# Designing a minibinder against a Rhodobacterales DUF6362 protein

An aspartate flanked by methionines and other nonpolar side chains marks this site on a DUF6362 domain-containing protein from Rhodobacterales. The starting design, a 66-residue minibinder, lays its first helix across it. The structures and binding outcomes here are all computed, not measured.

Target: MADNWTRAMVADRLDLAADVMRAMPPVRPQGYVSAWPEYLSTFADQVGQEPRMKKPLPSPRMITQADEAMLWLRWVDKDIGQILWARANRKPWKRITWHHGISRATANRRHDYGLAVIVWKLNGRTVPRKRSMAYVIGQTV

Starting binder: MSEEERIEAAILYLKYLRMRLKAILLEFSGFGISDSERRAIEEIIEVIERMIRYLEEERERARRRQ

Predicted starting complex, target first:
Amino acid sequence: MADNWTRAMVADRLDLAADVMRAMPPVRPQGYVSAWPEYLSTFADQVGQEPRMKKPLPSPRMITQADEAMLWLRWVDKDIGQILWARANRKPWKRITWHHGISRATANRRHDYGLAVIVWKLNGRTVPRKRSMAYVIGQTV
Amino acid sequence: MSEEERIEAAILYLKYLRMRLKAILLEFSGFGISDSERRAIEEIIEVIERMIRYLEEERERARRRQ
């Protein structure tokens, strides 16, 4: 893995996680326990077939990457994680600002800061406790 | 389905379940779950993490037996 994660790469992985969550079958008590082994065993065959489904099922690699991206959210404050997840799910800024009671400028700054914190962590750096959000963001690409 | 394939499927299912539980915490924290319910979900996630770690070790052992 390269030590040059960018904010855009992090955002793309969170988008992937949201896409995986939407594409996966719902969990049901009796009907879906058997779907997972069949899903894995027939994945390659499904890639080559005529698309009758609205979306192909995610690959094992995509599921693993999505799960990993969701784990990154433990590194940011809860409110910031909620903003990141809402944007990954394509919620418009109006919904986010209304939900959190903040301006669009503040929401954008917190979003950028959340991505930057994750970038610092992935690149093996420690986020300084006494530096501004602008500094933390500015030290990432 | 081989033993290794069954282990791999179980790992993927647990990863997906962990993703769903984390999404619940992100979407409903402060708006529909209590602090005790949040803590219970977090404990379940910790159990899932231990199960994944165990299964990853079992996958490695199954690969060596081949």
């Amino acid at each position: 893995m390269a030590d040059n994660w960018t904010r855009a790469m992090v955002a793309d992985r969170l988008d992937l996680a949201a896409d995986v969550m939407r594409a996966m079958p719902p969990v049901r008590p009796q009907g879906y326990v058997s779907a997972w082994p069949e899903y894995l065993s027939t994945f390659a065959d499904q890639v080559g077939q005529e698309p009758r489904m609205k979306k192909p099922l995610p690959s094992p690699r995509m599921i693993t990457q999505a799960d990993e991206a969701m784990l990154w959210l433990r590194w940011v404050d809860k409110d910031i994680g909620q903003i990141l997840w809402a944007r990954a799910n394509r919620k418009p800024w109006k919904r986010i600002t209304w939900h959190h009671g903040i301006s669009r400028a503040t929401a954008n700054r917190r979003h950028d800061y959340g991505l930057a914190v994750i970038v610092w962590k992935l690149n093996g750096r420690t986020v300084p406790r006494k530096r501004s959000m602008a500094y933390v963001i500015g030290q990432t690409v | 389905m081989s033993e290794e394939e069954r282990i791999e499927a179980a790992i993927l299912y647990l990863k997906y379940l962990r993703m769903r539980l984390k999404a619940i915490l992100l979407e409903f924290s402060g708006f529909g779950i209590s602090d005790s319910e949040r803590r219970a979900i977090e404990e379940i996630i910790e159990v899932i993490e231990r199960m994944i770690r165990y299964l990853e070790e079992e996958r490695e052992r199954a690969r060596r037996r081949q």

Each round makes one or more swaps in the binder, starting from the best design so far.

## Helix 1 around the target's D67

In round 1, the binder carrying K15->E is predicted to bind far worse than the starting design. Its K15 hydrogen-bonds to the target's T64 and packs against D67, whereas the variant has no reliable pose. A likely cause is repulsion between glutamate and that aspartate.

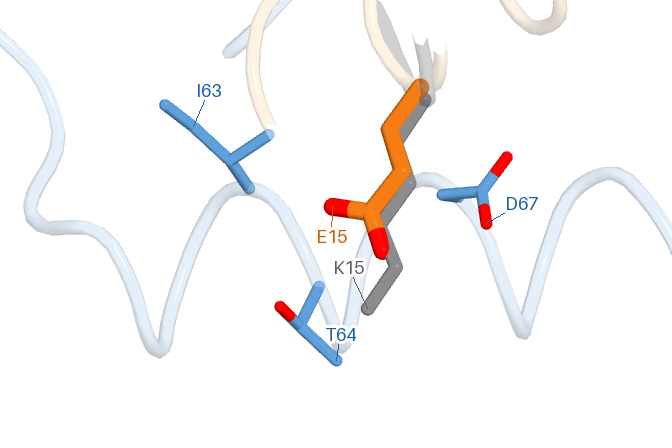
K15->E on the earlier pose near I63, T64 and D67, with the old side chain gray, the new one orange and target residues blue. Dashes in these pictures mark polar contacts in a single prediction; a bond that most other predictions lack is treated as absent in the text.

In round 2, the predicted outcome for M19->K is a large loss. The binder's M19 nestles among the target's V20, M21, A66 and D67, and with lysine the model cannot place the binder confidently. Even with D67 nearby, burying a charge in this mostly nonpolar spot probably costs too much.

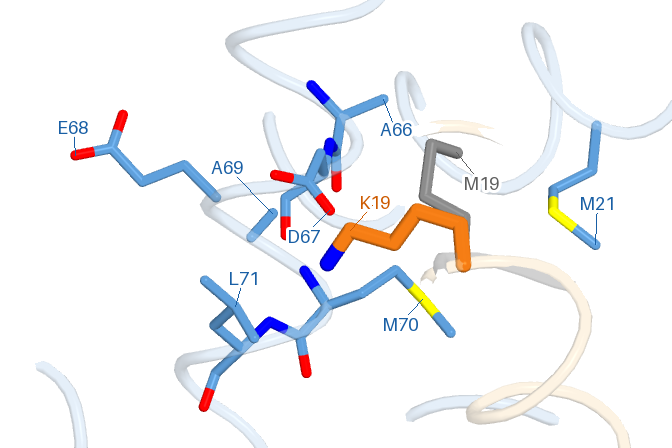
M19->K on the earlier pose, near the target's M21, A66, D67 and M70.

Round 3 combines Y16->K, M19->W and F31->T, and versus the best design so far, predicted binding is far worse. No dependable pose emerges. Besides altering M19, the swaps remove aromatic rings that rest on the target's M24 and V27 (from Y16) and H99 (from F31), so no one swap can be blamed.

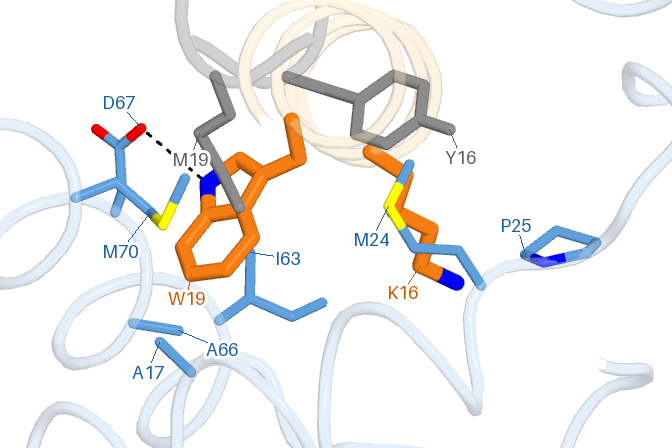
M19->W and Y16->K near the target's M24, P25, A66, D67 and M70.

With A9->P, L12->E and R38->Q in place in round 4, the binder is expected to bind far worse. The pose shifts, and position 12 keeps the target's P60 but loses I63. Positions 9 and 38 have little contact afterward. Charge on a nonpolar patch and proline in a helix are both plausible causes.

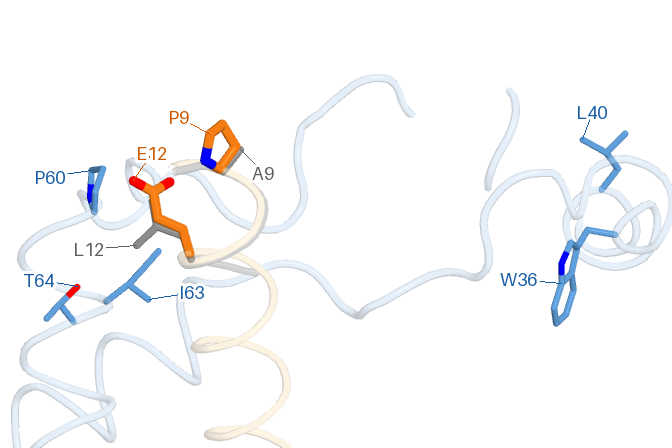
L12->E and A9->P near the target's L40, P60 and I63.

Per the model, round 5's E8->L, A9->Y and K15->L greatly impair recognition. Neither L8 nor Y9 finds a steady partner, while L15 touches the target's D67 but cannot hydrogen-bond to T64. Farther along, the binder's R18, K22 and L26 lose their packing against the target's L71, M70 and L73, respectively, suggesting a less snug helix.

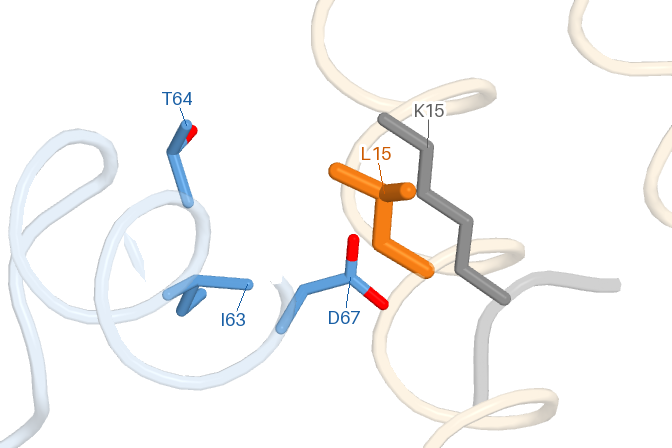
K15->L beside the target's I63, T64 and D67.

## The loop and the helix leading into it

The F28->I variant of round 6 is predicted to bind better, and it becomes the best design so far. The binder's F28, in the loop after helix 1, has no steady contact, whereas isoleucine settles against the target's Q82, A86, I96 and H99. The smaller, branched side chain apparently fits where the ring does not. The gain comes despite the loss of a few contacts, including the binder's K15 hydrogen bond to the target's T64.

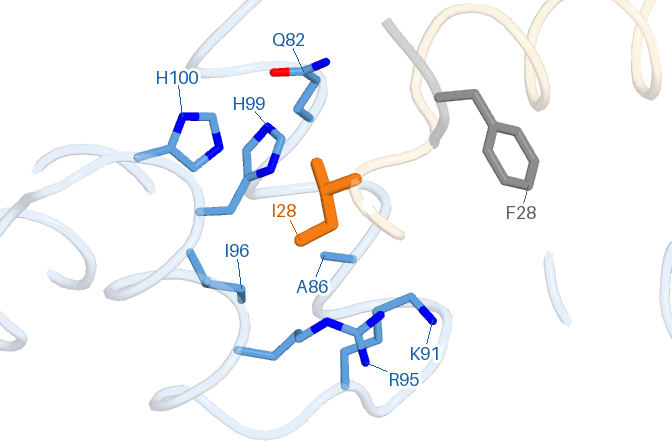
F28->I, with the old binder laid onto the new pose, near the target's Q82, A86, I96 and H99.

Carrying L12->K, K15->R and L26->V in round 7, the binder is predicted to bind far worse, with no convincing pose. Its L12 covers the target's F43, P60 and I63, K15 lies against D67, and L26 reaches G81, Q82 and W85. Lysine may suit the first patch poorly and valine may be too short for the last, but the effects cannot be separated.

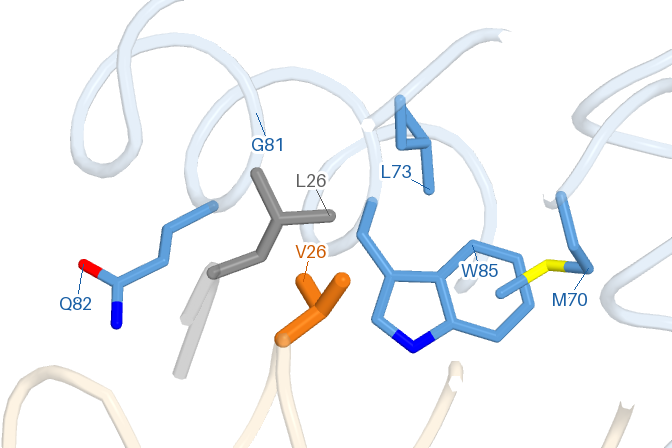
L26->V near the target's L73, G81, Q82 and W85.

## Helix 1 near the target's M21 and M24

For round 8's Y16->I, L17->A and L21->N, the computed outcome is a gain, and all three are carried forward. The binder's Y16 touches the target's M21, M24, V27 and W36 and hydrogen-bonds to the P25 backbone. Isoleucine keeps M24 and picks up F43 and I63 instead. Position 17 gives up the target's V27, and position 21 makes no steady contact either way.

Elsewhere, the binder's R20 takes over the bond to P25, K15 regains the target's T64 and L26 regains L73, while A23 leaves W85. The helix may be seated better, though no single swap can claim the credit.

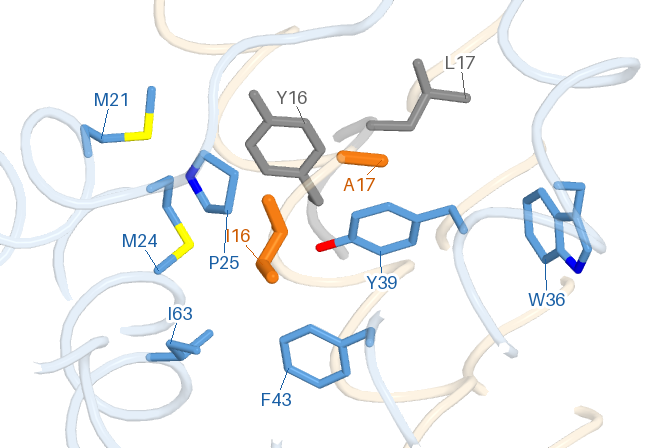
Y16->I and L17->A near the target's M21, M24, P25, W36, F43 and I63.

Versus this new design, round 9's Y13->V, M19->W and L26->T give far weaker predicted binding and no trustworthy pose. The original residues contact three target patches: W36 and L40; M21, A66, D67 and M70; and L73, G81 and W85. Tryptophan may crowd the middle one, but it is never tested alone.

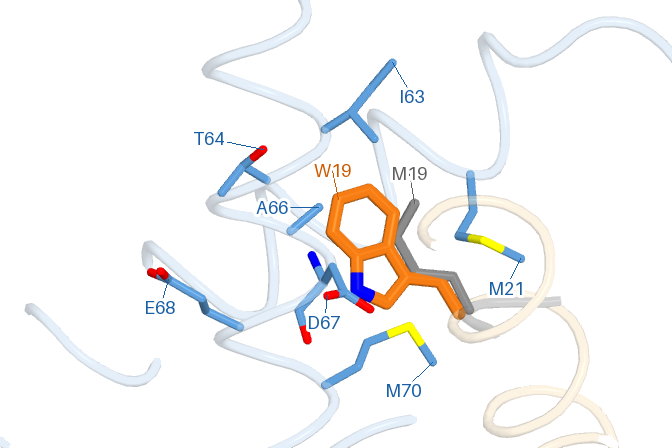
M19->W on the earlier pose, near the target's M21, A66, D67 and M70.

With R20->A in round 10, the binder plausibly binds about the same in the model, and the swap is not kept. Arginine lies against the target's M21 and V27 and bonds to the P25 backbone, while alanine only grazes M21. Those contacts seem to add little.

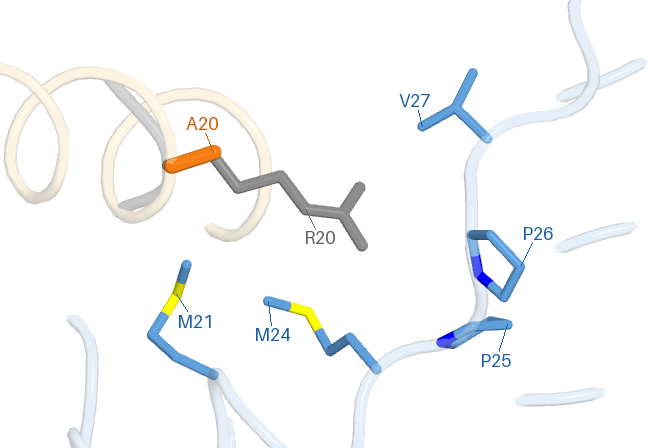
R20->A near the target's M21, P25 and V27.

## Helix 1 near the target's I63

Per the model, K15->Y in round 11 severely impairs recognition. The binder adopts a different pose, with tyrosine against the target's I63 instead of T64 and D67. A slender, positive side chain seems to suit this spot, although the hydrogen bond cannot be the whole explanation, since round 6 improves without it.

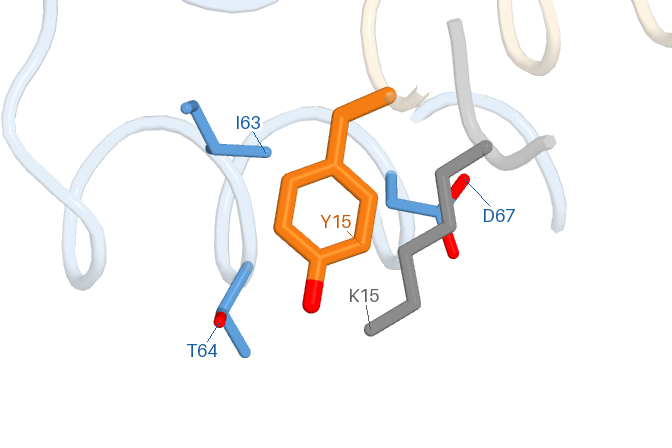
K15->Y beside the target's I63, T64 and D67.

Round 12's L12->N variant is predicted to bind far worse. Asparagine keeps the target's I63 but loses P60, and the pose shifts. The binder's Y13 and K15 find new contacts, but its I16 leaves the target's F43 and its L26 leaves L73. This single swap suggests that position 12 needs a nonpolar side chain, consistent with rounds 4 and 7.

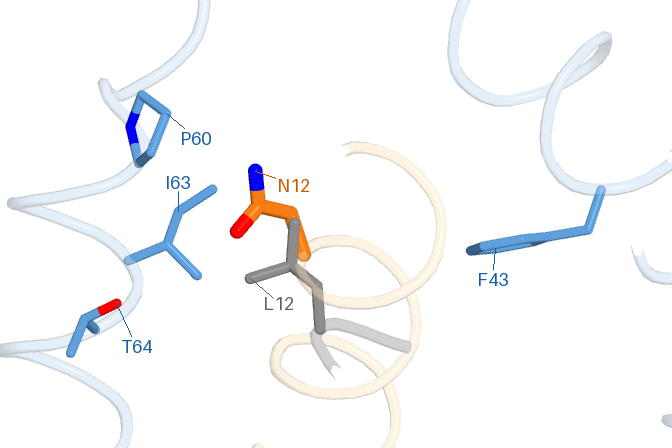
L12->N near the target's F43, P60, I63 and T64.

## The edges of the interface

Carrying A10->I in round 13, the binder is expected to bind like the best design so far, which stays unchanged. Isoleucine rests against the target's L40, which alanine only brushes, but extra contact at this edge seems to buy little.

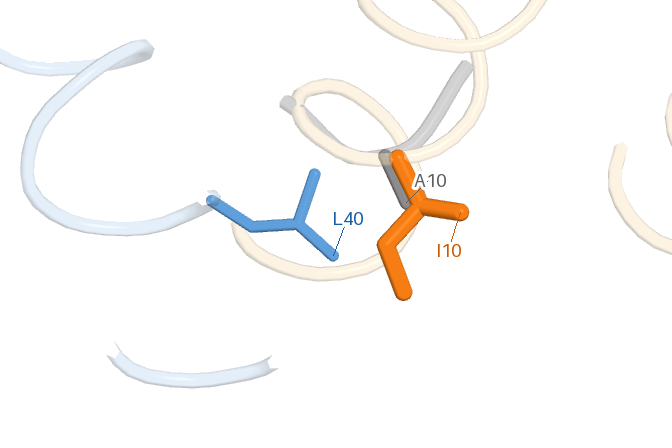
A10->I beside the target's L40.

In round 14, the predicted outcome for R20->V is a wash, so arginine stays. Like alanine, valine just skims the target's M21 and loses V27 and the P25 bond. The binder's A17 and I24 gain contacts with the target's W36 and Y32, respectively, without evident benefit.

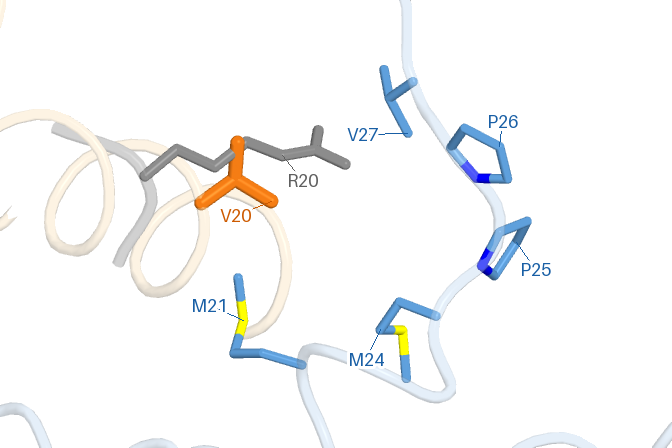
R20->V near the target's M21, P25 and V27.

Versus the best design so far, round 15's A9->G, A10->P and I16->V give about equal predicted binding and are not adopted. The alanines' faint contacts vanish, valine holds the target's M24 and I63 but not F43, and the binder's Y13 leaves the target's W36. Glycine and proline usually weaken helices, so this stretch appears forgiving.

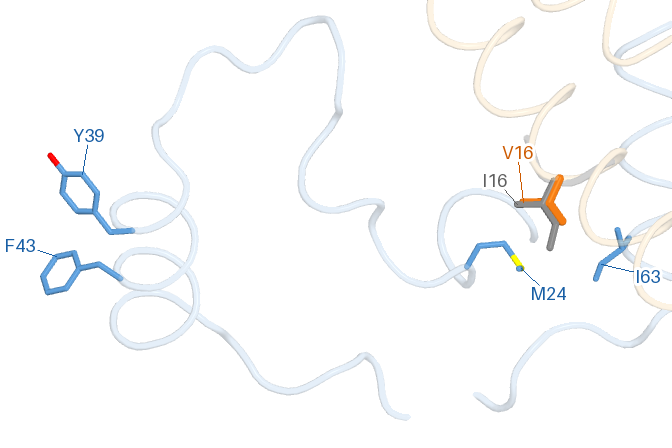
I16->V near the target's M24, F43 and I63.

With Y13->R, E27->D and R38->K in round 16, modelled binding is about the same, and the swaps are not kept. The pose shifts, position 13 trades the target's W36 and L40 for A44, and the binder's K15 loses its bond to the target's T64. Position 27 still only grazes the target's Q82, while position 38 no longer sits near the like charge of K78. The contacts do not reveal whether these changes cancel or simply matter little.

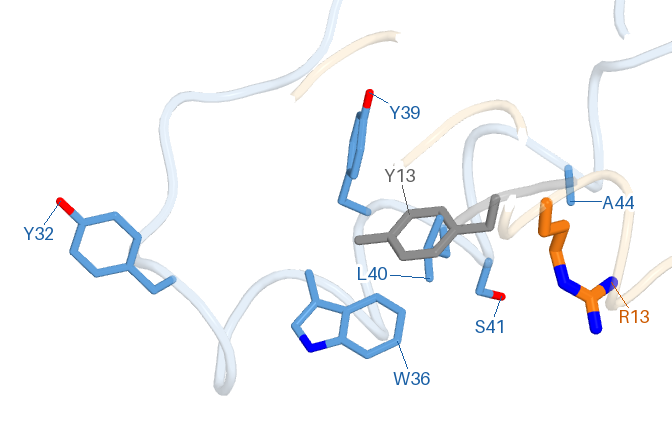
Y13->R near the target's W36, L40 and A44.

## The complete interface

The best design overall comes from round 8 and carries Y16->I, L17->A, L21->N and F28->I. It is predicted to bind far better than the start, with a confidently modelled interface.

Final binder: MSEEERIEAAILYLKIARMRNKAILLEISGFGISDSERRAIEEIIEVIERMIRYLEEERERARRRQ

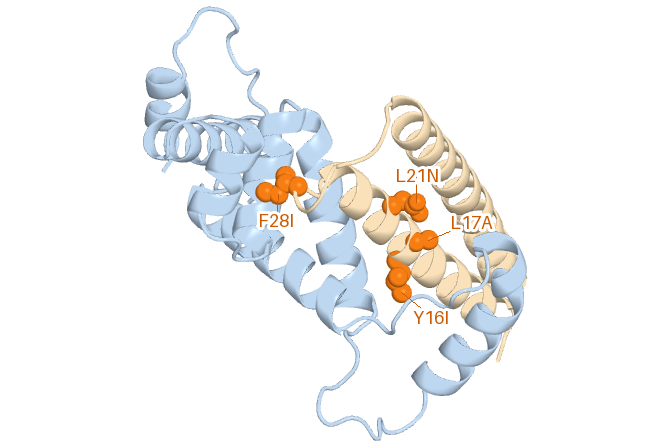
The final complex, with the target pale blue, the binder pale orange and the changed side chains as orange spheres.

The predictions favor a binder with leucine at 12 over the target's P60 and I63, lysine at 15 beside T64 and D67, and flexible, nonpolar methionine at 19 between M21 and M70. They also favor isoleucine at 28 against the target's A86, I96 and H99, the only gain traced to one swap. A branched aliphatic residue at 16 suits the target's M24 and I63, though it is tested only alongside other swaps.

The binder's R18 salt bridge to the target's D67, K22 against M70 and L71, and L26 against W85 also line the interface, but none is tested alone. Binder positions 10 and 20 appear tolerant, as may 13.

The models argue against polar or charged residues at 12, acidic or aromatic ones at 15, and charge or, less certainly, extra bulk at 19.